# Editing a nanobody against a DUF4426 domain-containing protein

The target, a DUF4426 domain-containing protein from Gammaproteobacteria: MRYTKPSLLSVFLGLLIYCLSINSHAQEARELGKPYEEFGEYKIFFSVFNSSFIPPEIAKAYELVRGSNRALVNIAVLKNGQIRGSKAAVSGEFKNLIQQTRELEFKEIKEQNAVYYLAPLRFDNEEVIHFNITVTPEGSEESHSFSFHRKMNTD

The starting nanobody: EVQLVESGGGVVQPGRSLRLSCAASGFTISLLWGHWVRQAPGKGLEWIGNINHDGNTEYNPSLKSLVTISRDDSTNTLYLQMNSLRAEDTAIYYCARSLFPPNYVALLDYWGKGTLVTVSS

The two are predicted to dock like this:
Amino acid sequence: MRYTKPSLLSVFLGLLIYCLSINSHAQEARELGKPYEEFGEYKIFFSVFNSSFIPPEIAKAYELVRGSNRALVNIAVLKNGQIRGSKAAVSGEFKNLIQQTRELEFKEIKEQNAVYYLAPLRFDNEEVIHFNITVTPEGSEESHSFSFHRKMNTD
Amino acid sequence: EVQLVESGGGVVQPGRSLRLSCAASGFTISLLWGHWVRQAPGKGLEWIGNINHDGNTEYNPSLKSLVTISRDDSTNTLYLQMNSLRAEDTAIYYCARSLFPPNYVALLDYWGKGTLVTVSS
């Protein structure tokens, strides 16, 4: 006997469990506040926040503009088993409500135990912005691309 | 000079509660994200949670029912309240800061030296 034909009920139940698992996984990630993409042995953390959250001295040192209608995209790459962030080539773009595409200009930030990448953008209040990010960890020949969106609010 | 100094660690019995303190200097903790992270013997770093400038907190879901993070702005001090301590809560506890989310250890730019908590009967 080479194989048995699964019943229609067994196939249907398997698909239902799979769908529930996918939904539960996505909900857990959102509830855990883990805005990261997995890529081989790396986790790629990403966030978007208003530039006014950066202390003025730090913004000055890294030539970042603070403002109520300005935000920063943050990318950090962590190799599994390490506590210090990894260097990477980071590029990206964003698209606003009128489908205008702009390039994200990432700057590398190194601090005591952190390596991460910041790119500024300007937005209008309540604008929904779509992001496309590409990351190539240092020493890797492979890149990972991912997309997300955010509703932007001035502060 | 940016500094974070933890205190309040020590030996406690299982089932007891403990409050850790983190005195911040050289910056105002209420303008940034304050974090607690721990490392059990032979284990990796485990993020516990944070508190932001509005006083909003976020926790590691596996620890959420056991811990509370708070802040005293007048003393520039971050707190970690731990309840119903168990042997597996034995760890070095660190406070740390970040300029912004997300809440992963790779983004914590300044750390304290840690305070040891030992839960033992």
């Amino acid at each position: 006997m080479r194989y048995t034909k699964p019943s229609l009920l067994s196939v249907f139940l398997g698909l239902l469990i799979y769908c529930l698992s996918i939904n539960s996984h996505a909900q857990e990630a959102r509830e855990l506040g883990k805005p990261y993409e997995e890529f081989g042995e790396y986790k790629i953390f990403f966030s978007v926040f208003n530039s006014s959250f950066i202390p003025p001295e730090i913004a000055k040192a890294y030539e970042l503009v603070r403002g109520s209608n300005r935000a920063l995209v943050n990318i950090a790459v962590l190799k599994n088993g390490q506590i210090r962030g990894s260097k990477a080539a980071v590029s990206g773009e964003f698209k606003n409500l009128i489908q205008q595409t702009r390039e994200l200009e990432f700057k590398e930030i190194k601090e005591q135990n952190a390596v991460y990448y910041l790119a500024p953008l300007r937005f209008d209040n309540e604008e929904v912005i779509h992001f496309n990010i590409t990351v190539t960890p240092e020493g890797s020949e492979e890149s990972h691309s991912f997309s997300f969106h955010r509703k932007m609010n001035t502060d | 000079e940016v500094q974070l100094v933890e205190s309040g660690g020590g030996v406690v019995q299982p089932g007891r509660s403990l409050r850790l303190s983190c005195a911040a200097s050289g910056f105002t903790i209420s303008l940034l994200w304050g974090h607690w992270v721990r490392q059990a013997p032979g284990k990796g770093l485990e993020w516990i949670g944070n508190i932001n400038h509005d006083g909003n907190t976020e926790y590691n879901p596996s620890l959420k029912s056991l811990v509370t993070i708070s802040r005293d702005d007048s003393t520039n001090t971050l707190y970690l309240q731990m309840n119903s301590l168990r042997a597996e809560d034995t760890a070095i506890y660190y406070c740390a800061r970040s300029l912004f989310p997300p809440n992963y250890v790779a983004l914590l730019d300044y750390w304290g030296k840690g305070t040891l908590v030992t839960v033992s009967s």

The target site combined strand residues, including Phe45, Phe49, Asn74, Leu78, Glu111, Tyr116 and Leu118, with helical residues such as Phe53, Ile58 and Tyr62. Loops contributed Pro35, Pro55, Gln112 and Asn113, among others.

All structures and binding effects described here were computed, and none was measured. A script made each candidate by editing the baseline, meaning the best design so far. The first baseline was the starting nanobody, which had no reliable placement on the target. Numbering runs sequentially along each chain rather than following an antibody scheme, and CDR1 to CDR3 are the nanobody's binding loops.

## 1. Positions 31, 33, 103 and 107

The first candidate put serine in place of Leu31, leucine in place of both Trp33 and Asn103, and isoleucine in place of Leu107. It ranked worse than the start. Neither design had a dependable pose, so contacts could not explain the result.

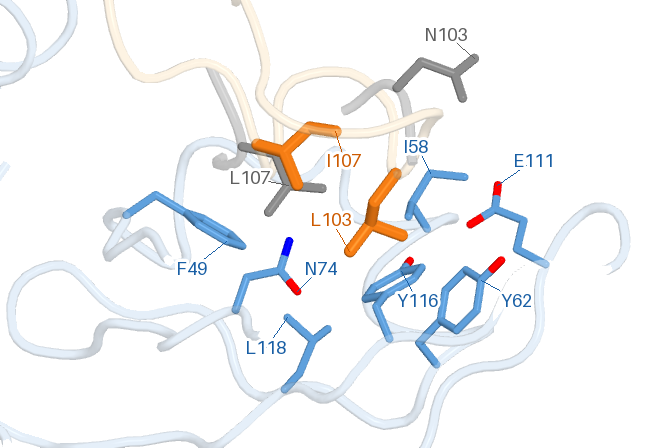
Leucine in place of Asn103 and isoleucine in place of Leu107 near target Phe49, Tyr62 and Tyr116, with the old binder overlaid on the new pose (old side chains gray, new orange, target blue). Dashes in these pictures mark polar contacts in a single prediction; a bond that most other predictions lack is treated as absent in the text.

## 2. Positions 101 and 107

Alanine in place of Pro101 and serine in place of Leu107, both in CDR3, underperformed in silico. The placement remained too uncertain to suggest why, and the starting design stayed as the baseline.

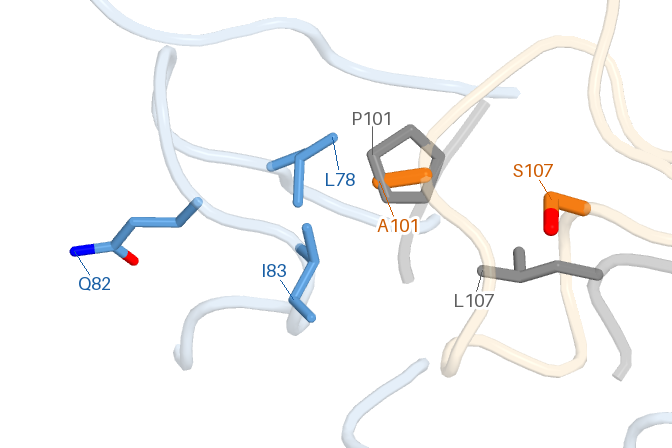
Alanine in place of Pro101 and serine in place of Leu107, with target Leu78, Gln82 and Ile83 in the candidate's pose.

## 3. Positions 102, 103, 107 and 108

CDR3 received serine in place of Pro102, arginine in place of Asn103, asparagine in place of Leu107 and phenylalanine in place of Leu108. This candidate ranked far better and became the baseline.

A credible pose emerged, with binder Asn107 hydrogen-bonded to target Asn74, a bond that leucine's side chain cannot make. Phe108 grazed target Asn113 and Ala114, while Ser102 and Arg103 had no consistent partner. The polar pairing may have helped position the loop, as might the freedom gained by removing a proline, but no single edit could be credited.

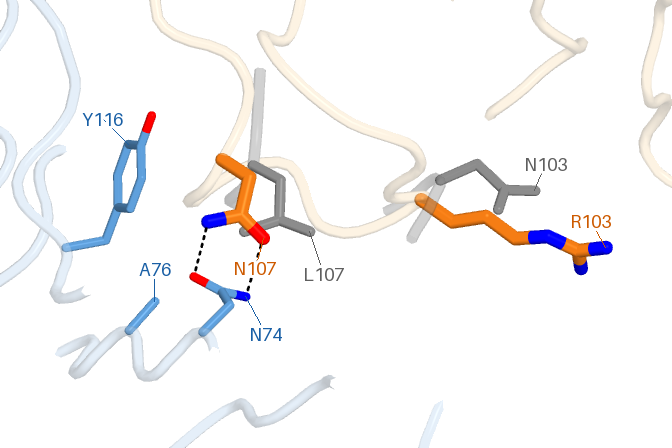
Asparagine in place of Leu107 and arginine in place of Asn103, with target Asn74, Ala76 and Tyr116 in the candidate's pose.

## 4. Positions 31, 53, 100 and 107

Phenylalanine in place of Leu31, valine in place of His53, tyrosine in place of Phe100 and valine in place of Asn107 were together computed to be highly unfavorable, and were dropped.

The pose became uncertain. Valine could not keep the hydrogen bond to target Asn74, and tyrosine added a hydroxyl where Phe100 had nestled against target Phe49, Ile54, Asn74 and Tyr116. Either could have mattered, as could the edits at the lightly engaged positions 31 and 53.

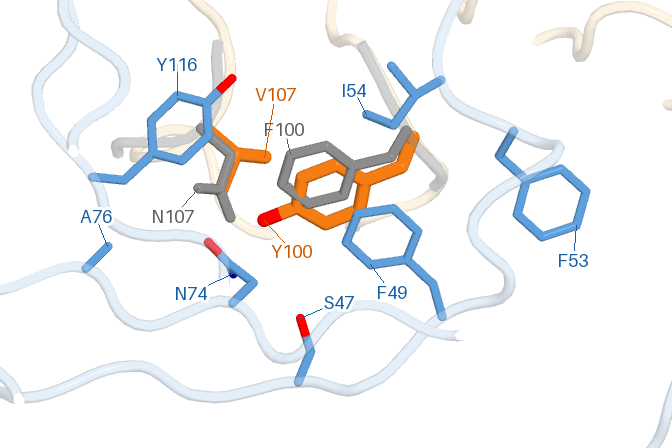
Tyrosine in place of Phe100 and valine in place of Asn107, overlaid on the baseline pose near target Phe49, Ile54, Asn74 and Tyr116.

## 5. Positions 31, 101, 103 and 110

With aspartate in place of both Leu31 and Pro101, serine in place of Arg103 and phenylalanine in place of Tyr110, the nanobody ranked far worse than the baseline.

Pro101 had rested against target Phe53, and Tyr110 against target Gln112, but no clear pose survived. A carboxylate is a poor substitute for proline against an aromatic face, which may account for part of the loss.

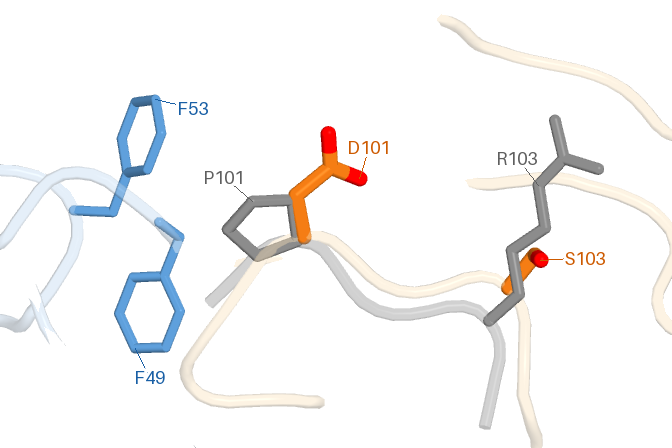
Serine in place of Arg103 and aspartate in place of Pro101, overlaid on the baseline pose with target Phe49 and Phe53.

## 6. Position 100

Valine in place of Phe100, a lone CDR3 edit, outperformed the baseline in silico and was carried forward.

Valine kept the contacts with target Phe49, Ile54 and Tyr116, gave up Asn74 and reached Leu118. The pose shifted, bringing binder Leu32 against target Ile58 and binder Leu99 against target Tyr62. The smaller hydrophobic side chain probably let its neighbors settle closer to the helical part of the site.

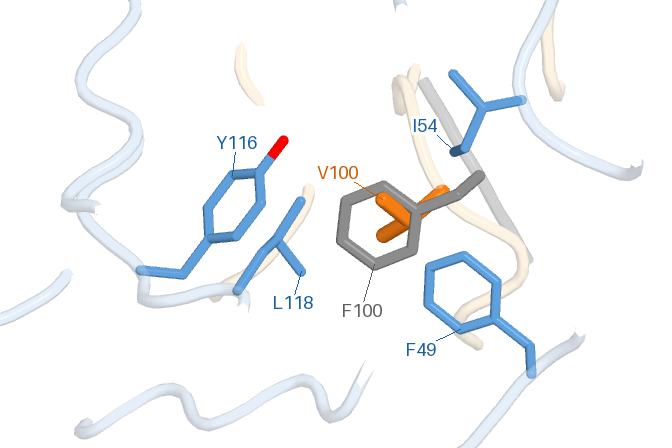
Valine in place of Phe100 among target Phe49, Ile54, Tyr116 and Leu118, with the old binder overlaid on the new pose.

## 7. Position 104

Aspartate in place of Tyr104, in CDR3, was predicted to destabilize the complex severely, so tyrosine stayed.

The ring had lain against target Lys34, Pro35 and Phe45, and without it the nanobody could not be placed reliably. A short, charged side chain presumably could not replace that broad surface, even with a lysine nearby.

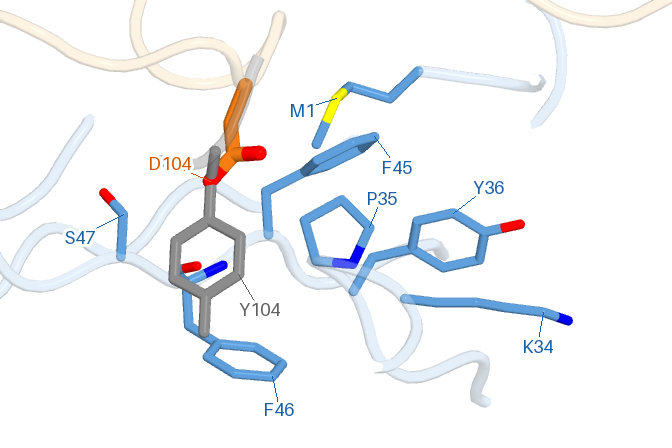
Aspartate in place of Tyr104, with target Lys34, Pro35 and Phe45.

## 8. Positions 31 and 104

This candidate combined methionine in place of Leu31 with isoleucine in place of Tyr104. It underperformed by a wide margin in silico.

Met31 only brushed target Pro55 and Glu57. Ile104 held on to target Phe45 but lost Lys34 and Pro35, and in the shifted pose binder Val100 lost target Leu118. Hydrophobicity alone seemed insufficient at position 104, though the methionine may have contributed to the decline.

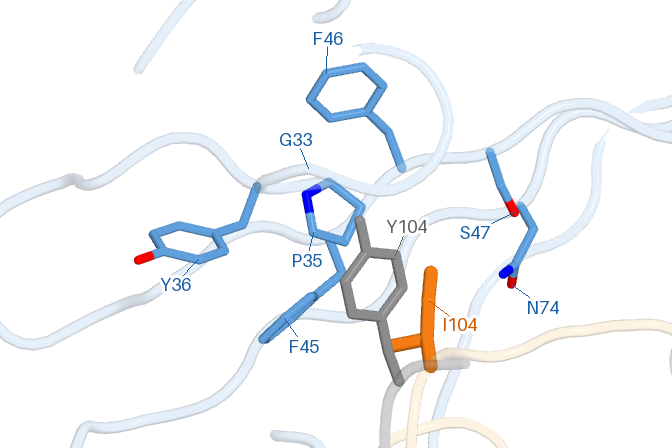
Isoleucine in place of Tyr104, with target Pro35, Phe45 and Phe46.

## 9. Positions 104 and 106

Asparagine in place of Tyr104 and proline in place of Ala106 ranked far worse, leaving the baseline unchanged.

As the pose shifted, Pro106 met target Phe45 and Ala76 as well as Leu78, and binder Asn107 gained target Tyr116. Asn104, however, retained only target Phe45. The added contacts apparently did not make up for the missing ring, although proline may also have strained the loop.

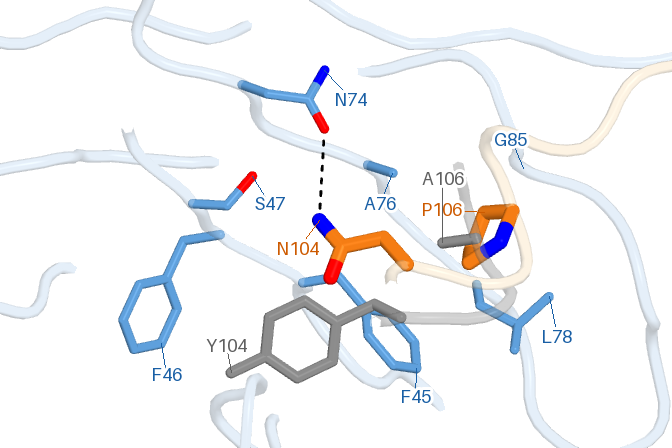
Asparagine in place of Tyr104 and proline in place of Ala106, with target Phe45, Ala76 and Leu78.

## 10. Positions 31 and 109

Asparagine in place of Leu31, paired with histidine in place of Asp109, was computed to be strongly unfavorable.

The contacts did not explain this. Histidine removed a like-charge pairing with target Glu111, still leaned on that residue and kept the backbone hydrogen bond to target Asn113. Asn31 stayed peripheral, and the shifted pose even added contacts from binder Leu99 and Asn107.

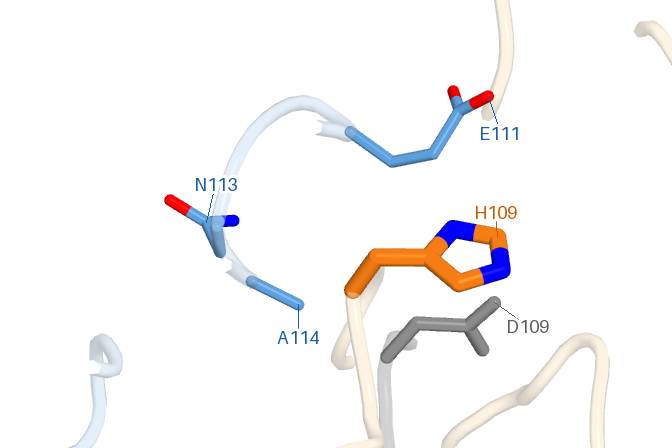
Histidine in place of Asp109, with target Glu111, Asn113 and Ala114.

## 11. Positions 100, 107, 109 and 110

The edits were methionine in place of Val100, leucine in place of Asn107, serine in place of Asp109 and phenylalanine in place of Tyr110. Together they ranked far worse.

No trustworthy pose remained. Plausible causes included a longer side chain where valine had fitted against target Phe49 and Leu118, and the removal of target Asn74's hydrogen-bond partner.

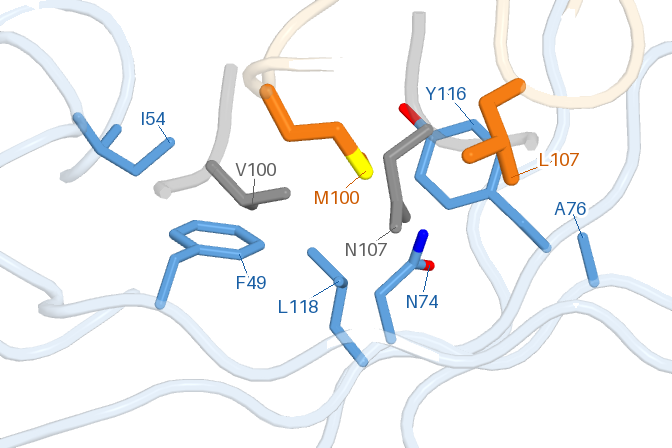
Methionine in place of Val100 and leucine in place of Asn107, with target Phe49, Asn74, Tyr116 and Leu118.

## 12. Positions 32, 99, 102 and 106

Isoleucine in place of Leu32, lysine in place of Leu99 and arginine in place of both Ser102 and Ala106 were predicted to destabilize the complex greatly.

The nanobody adopted a different pose. Positions 32 and 99 lost their hold on the target's Ile58 and Tyr62 patch, and Arg102 found no lasting partner. Arg106 skimmed target Asn80 and Gly81, whereas alanine had sat on Leu78. Long, charged side chains likely suited these hydrophobic surfaces poorly.

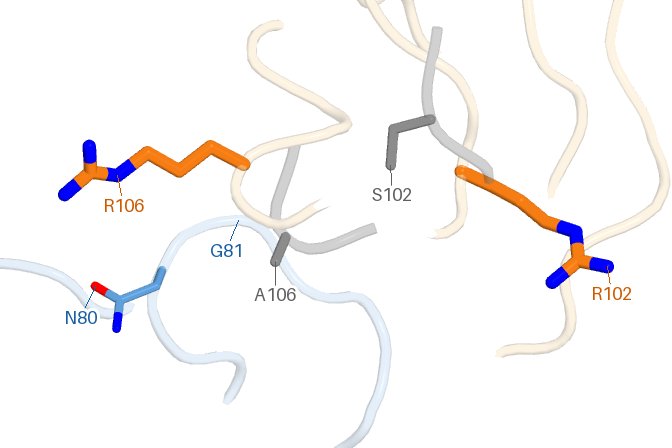
Arginine in place of Ala106 and Ser102, with target Asn80 and Gly81 in the candidate's pose.

## 13. Position 109

On its own, tyrosine in place of Asp109 underperformed heavily in silico, and aspartate was retained.

The edit removed a negative charge beside target Glu111, yet the pose became ill-defined. Aspartate may have supported a loop shape that allowed the backbone bond to target Asn113. That would fit the histidine and serine candidates too, although histidine kept the bond itself.

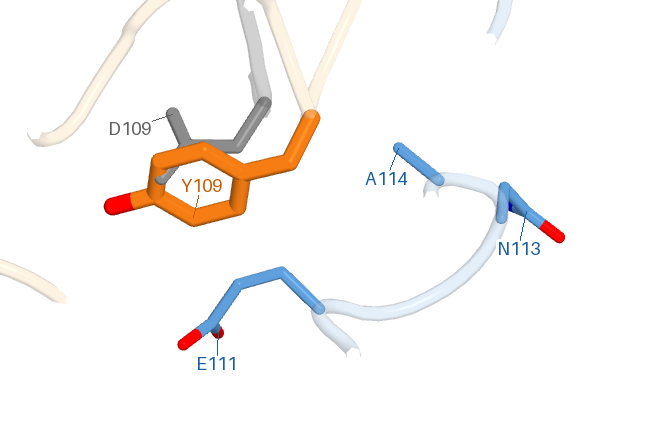
Tyrosine in place of Asp109, with target Glu111, Asn113 and Ala114.

## 14. Positions 32 and 33

In CDR1, phenylalanine in place of Leu32 and tyrosine in place of Trp33 were computed to be favorable, and both entered the baseline.

Phe32 preserved the contact with target Ile58. Where tryptophan had pressed against target Phe53, Tyr33 hydrogen-bonded to that residue's backbone. A shift in pose also brought binder Leu31 onto target Ile58. The new bond and fuller coverage of Ile58 may both have helped, but the edits were not tested separately.

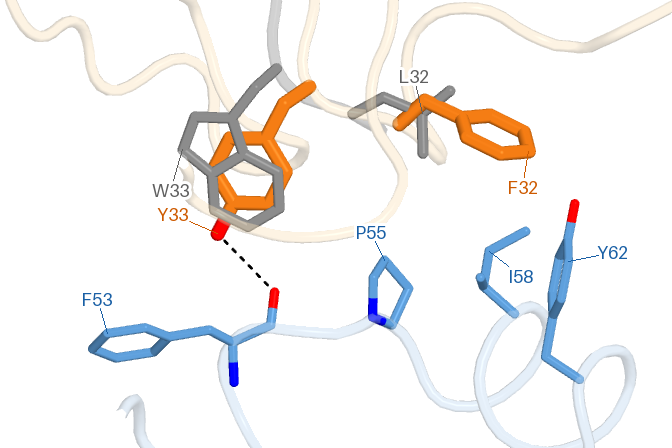
Phenylalanine in place of Leu32 and tyrosine in place of Trp33, with target Phe53, Pro55, Ile58 and Tyr62.

## 15. Positions 53, 101, 105 and 106

A candidate with tryptophan in place of His53, methionine in place of Pro101, tyrosine in place of Val105 and isoleucine in place of Ala106 ranked far worse.

In the baseline, His53 of CDR2 had met target Pro55, Pro101 had met target Phe49 and Phe53, and Ala106 had met target Leu78. Every edit added bulk, so crowding may explain why no convincing pose was found.

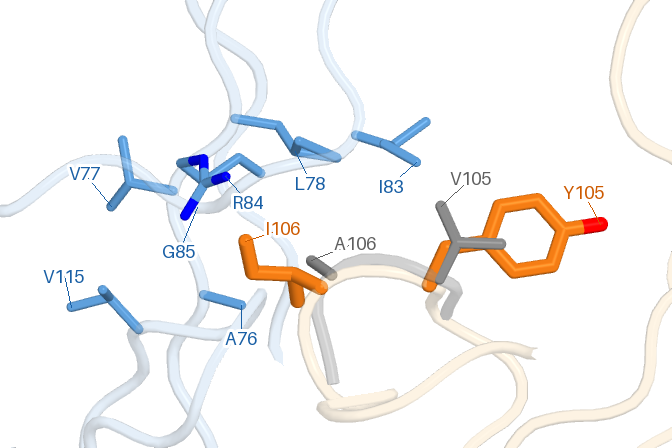
Isoleucine in place of Ala106 and tyrosine in place of Val105, overlaid on the baseline pose near target Ala76, Leu78 and Ile83.

## 16. Positions 53, 105, 107 and 110

Leucine in place of each of His53, Val105 and Tyr110, plus lysine in place of Asn107, was predicted to destabilize the complex sharply.

The placement became unreliable. Lysine was probably too long to reproduce the bond to target Asn74, and the rings that had met target Pro55 and Gln112 were also gone.

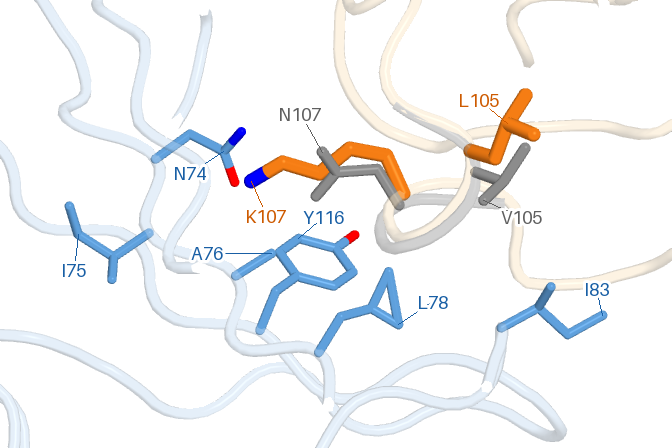
Lysine in place of Asn107 and leucine in place of Val105, overlaid on the baseline pose near target Asn74, Leu78 and Ile83.

## The final design and what the target wants

Candidate 14 was the best overall and ranked far better than the start. It carried Phe32, Tyr33, Val100, Ser102, Arg103, Asn107 and Phe108 as its accumulated edits, and its interface was predicted with confidence.

Its sequence: EVQLVESGGGVVQPGRSLRLSCAASGFTISLFYGHWVRQAPGKGLEWIGNINHDGNTEYNPSLKSLVTISRDDSTNTLYLQMNSLRAEDTAIYYCARSLVPSRYVANFDYWGKGTLVTVSS

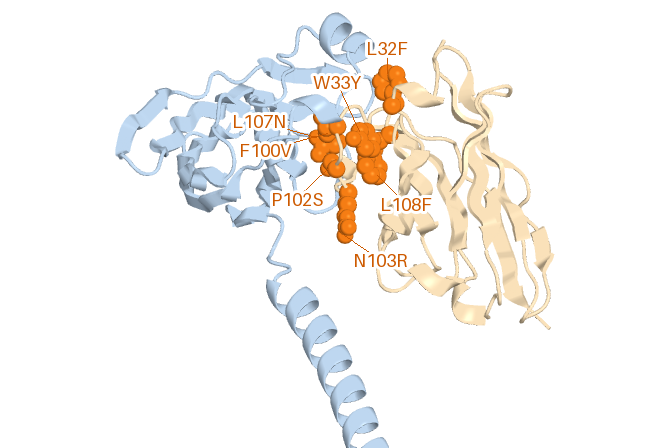
The whole final complex, with the target pale blue, the binder pale orange and side chains that differ from the start as orange spheres.

The predictions favored a closely fitted hydrophobic interface led by CDR3. Compact Val100 and Pro101 covered target Phe49, Phe53 and Leu118, and small Ala106 sat on target Leu78. Leu31, Phe32 and Leu99 supplied nonpolar cover for the target's Ile58 and Tyr62 patch, with His53 against target Pro55 and Tyr110 against target Gln112.

They also favored well-placed polar groups: Asn107 facing target Asn74, Tyr33 reaching the backbone of target Phe53, and the backbone of Asp109 pairing with target Asn113. Tyr104 did both jobs, covering target Pro35 and Phe45 while hydrogen-bonding to the backbone of Phe46.

Single edits gave the clearest computed preferences, namely valine over phenylalanine at 100, tyrosine over aspartate at 104 and aspartate over tyrosine at 109, despite the nearby like charge. More tentatively, the combined edits argued against replacing Asn107, putting charges on the hydrophobic patches or enlarging several snug side chains at once.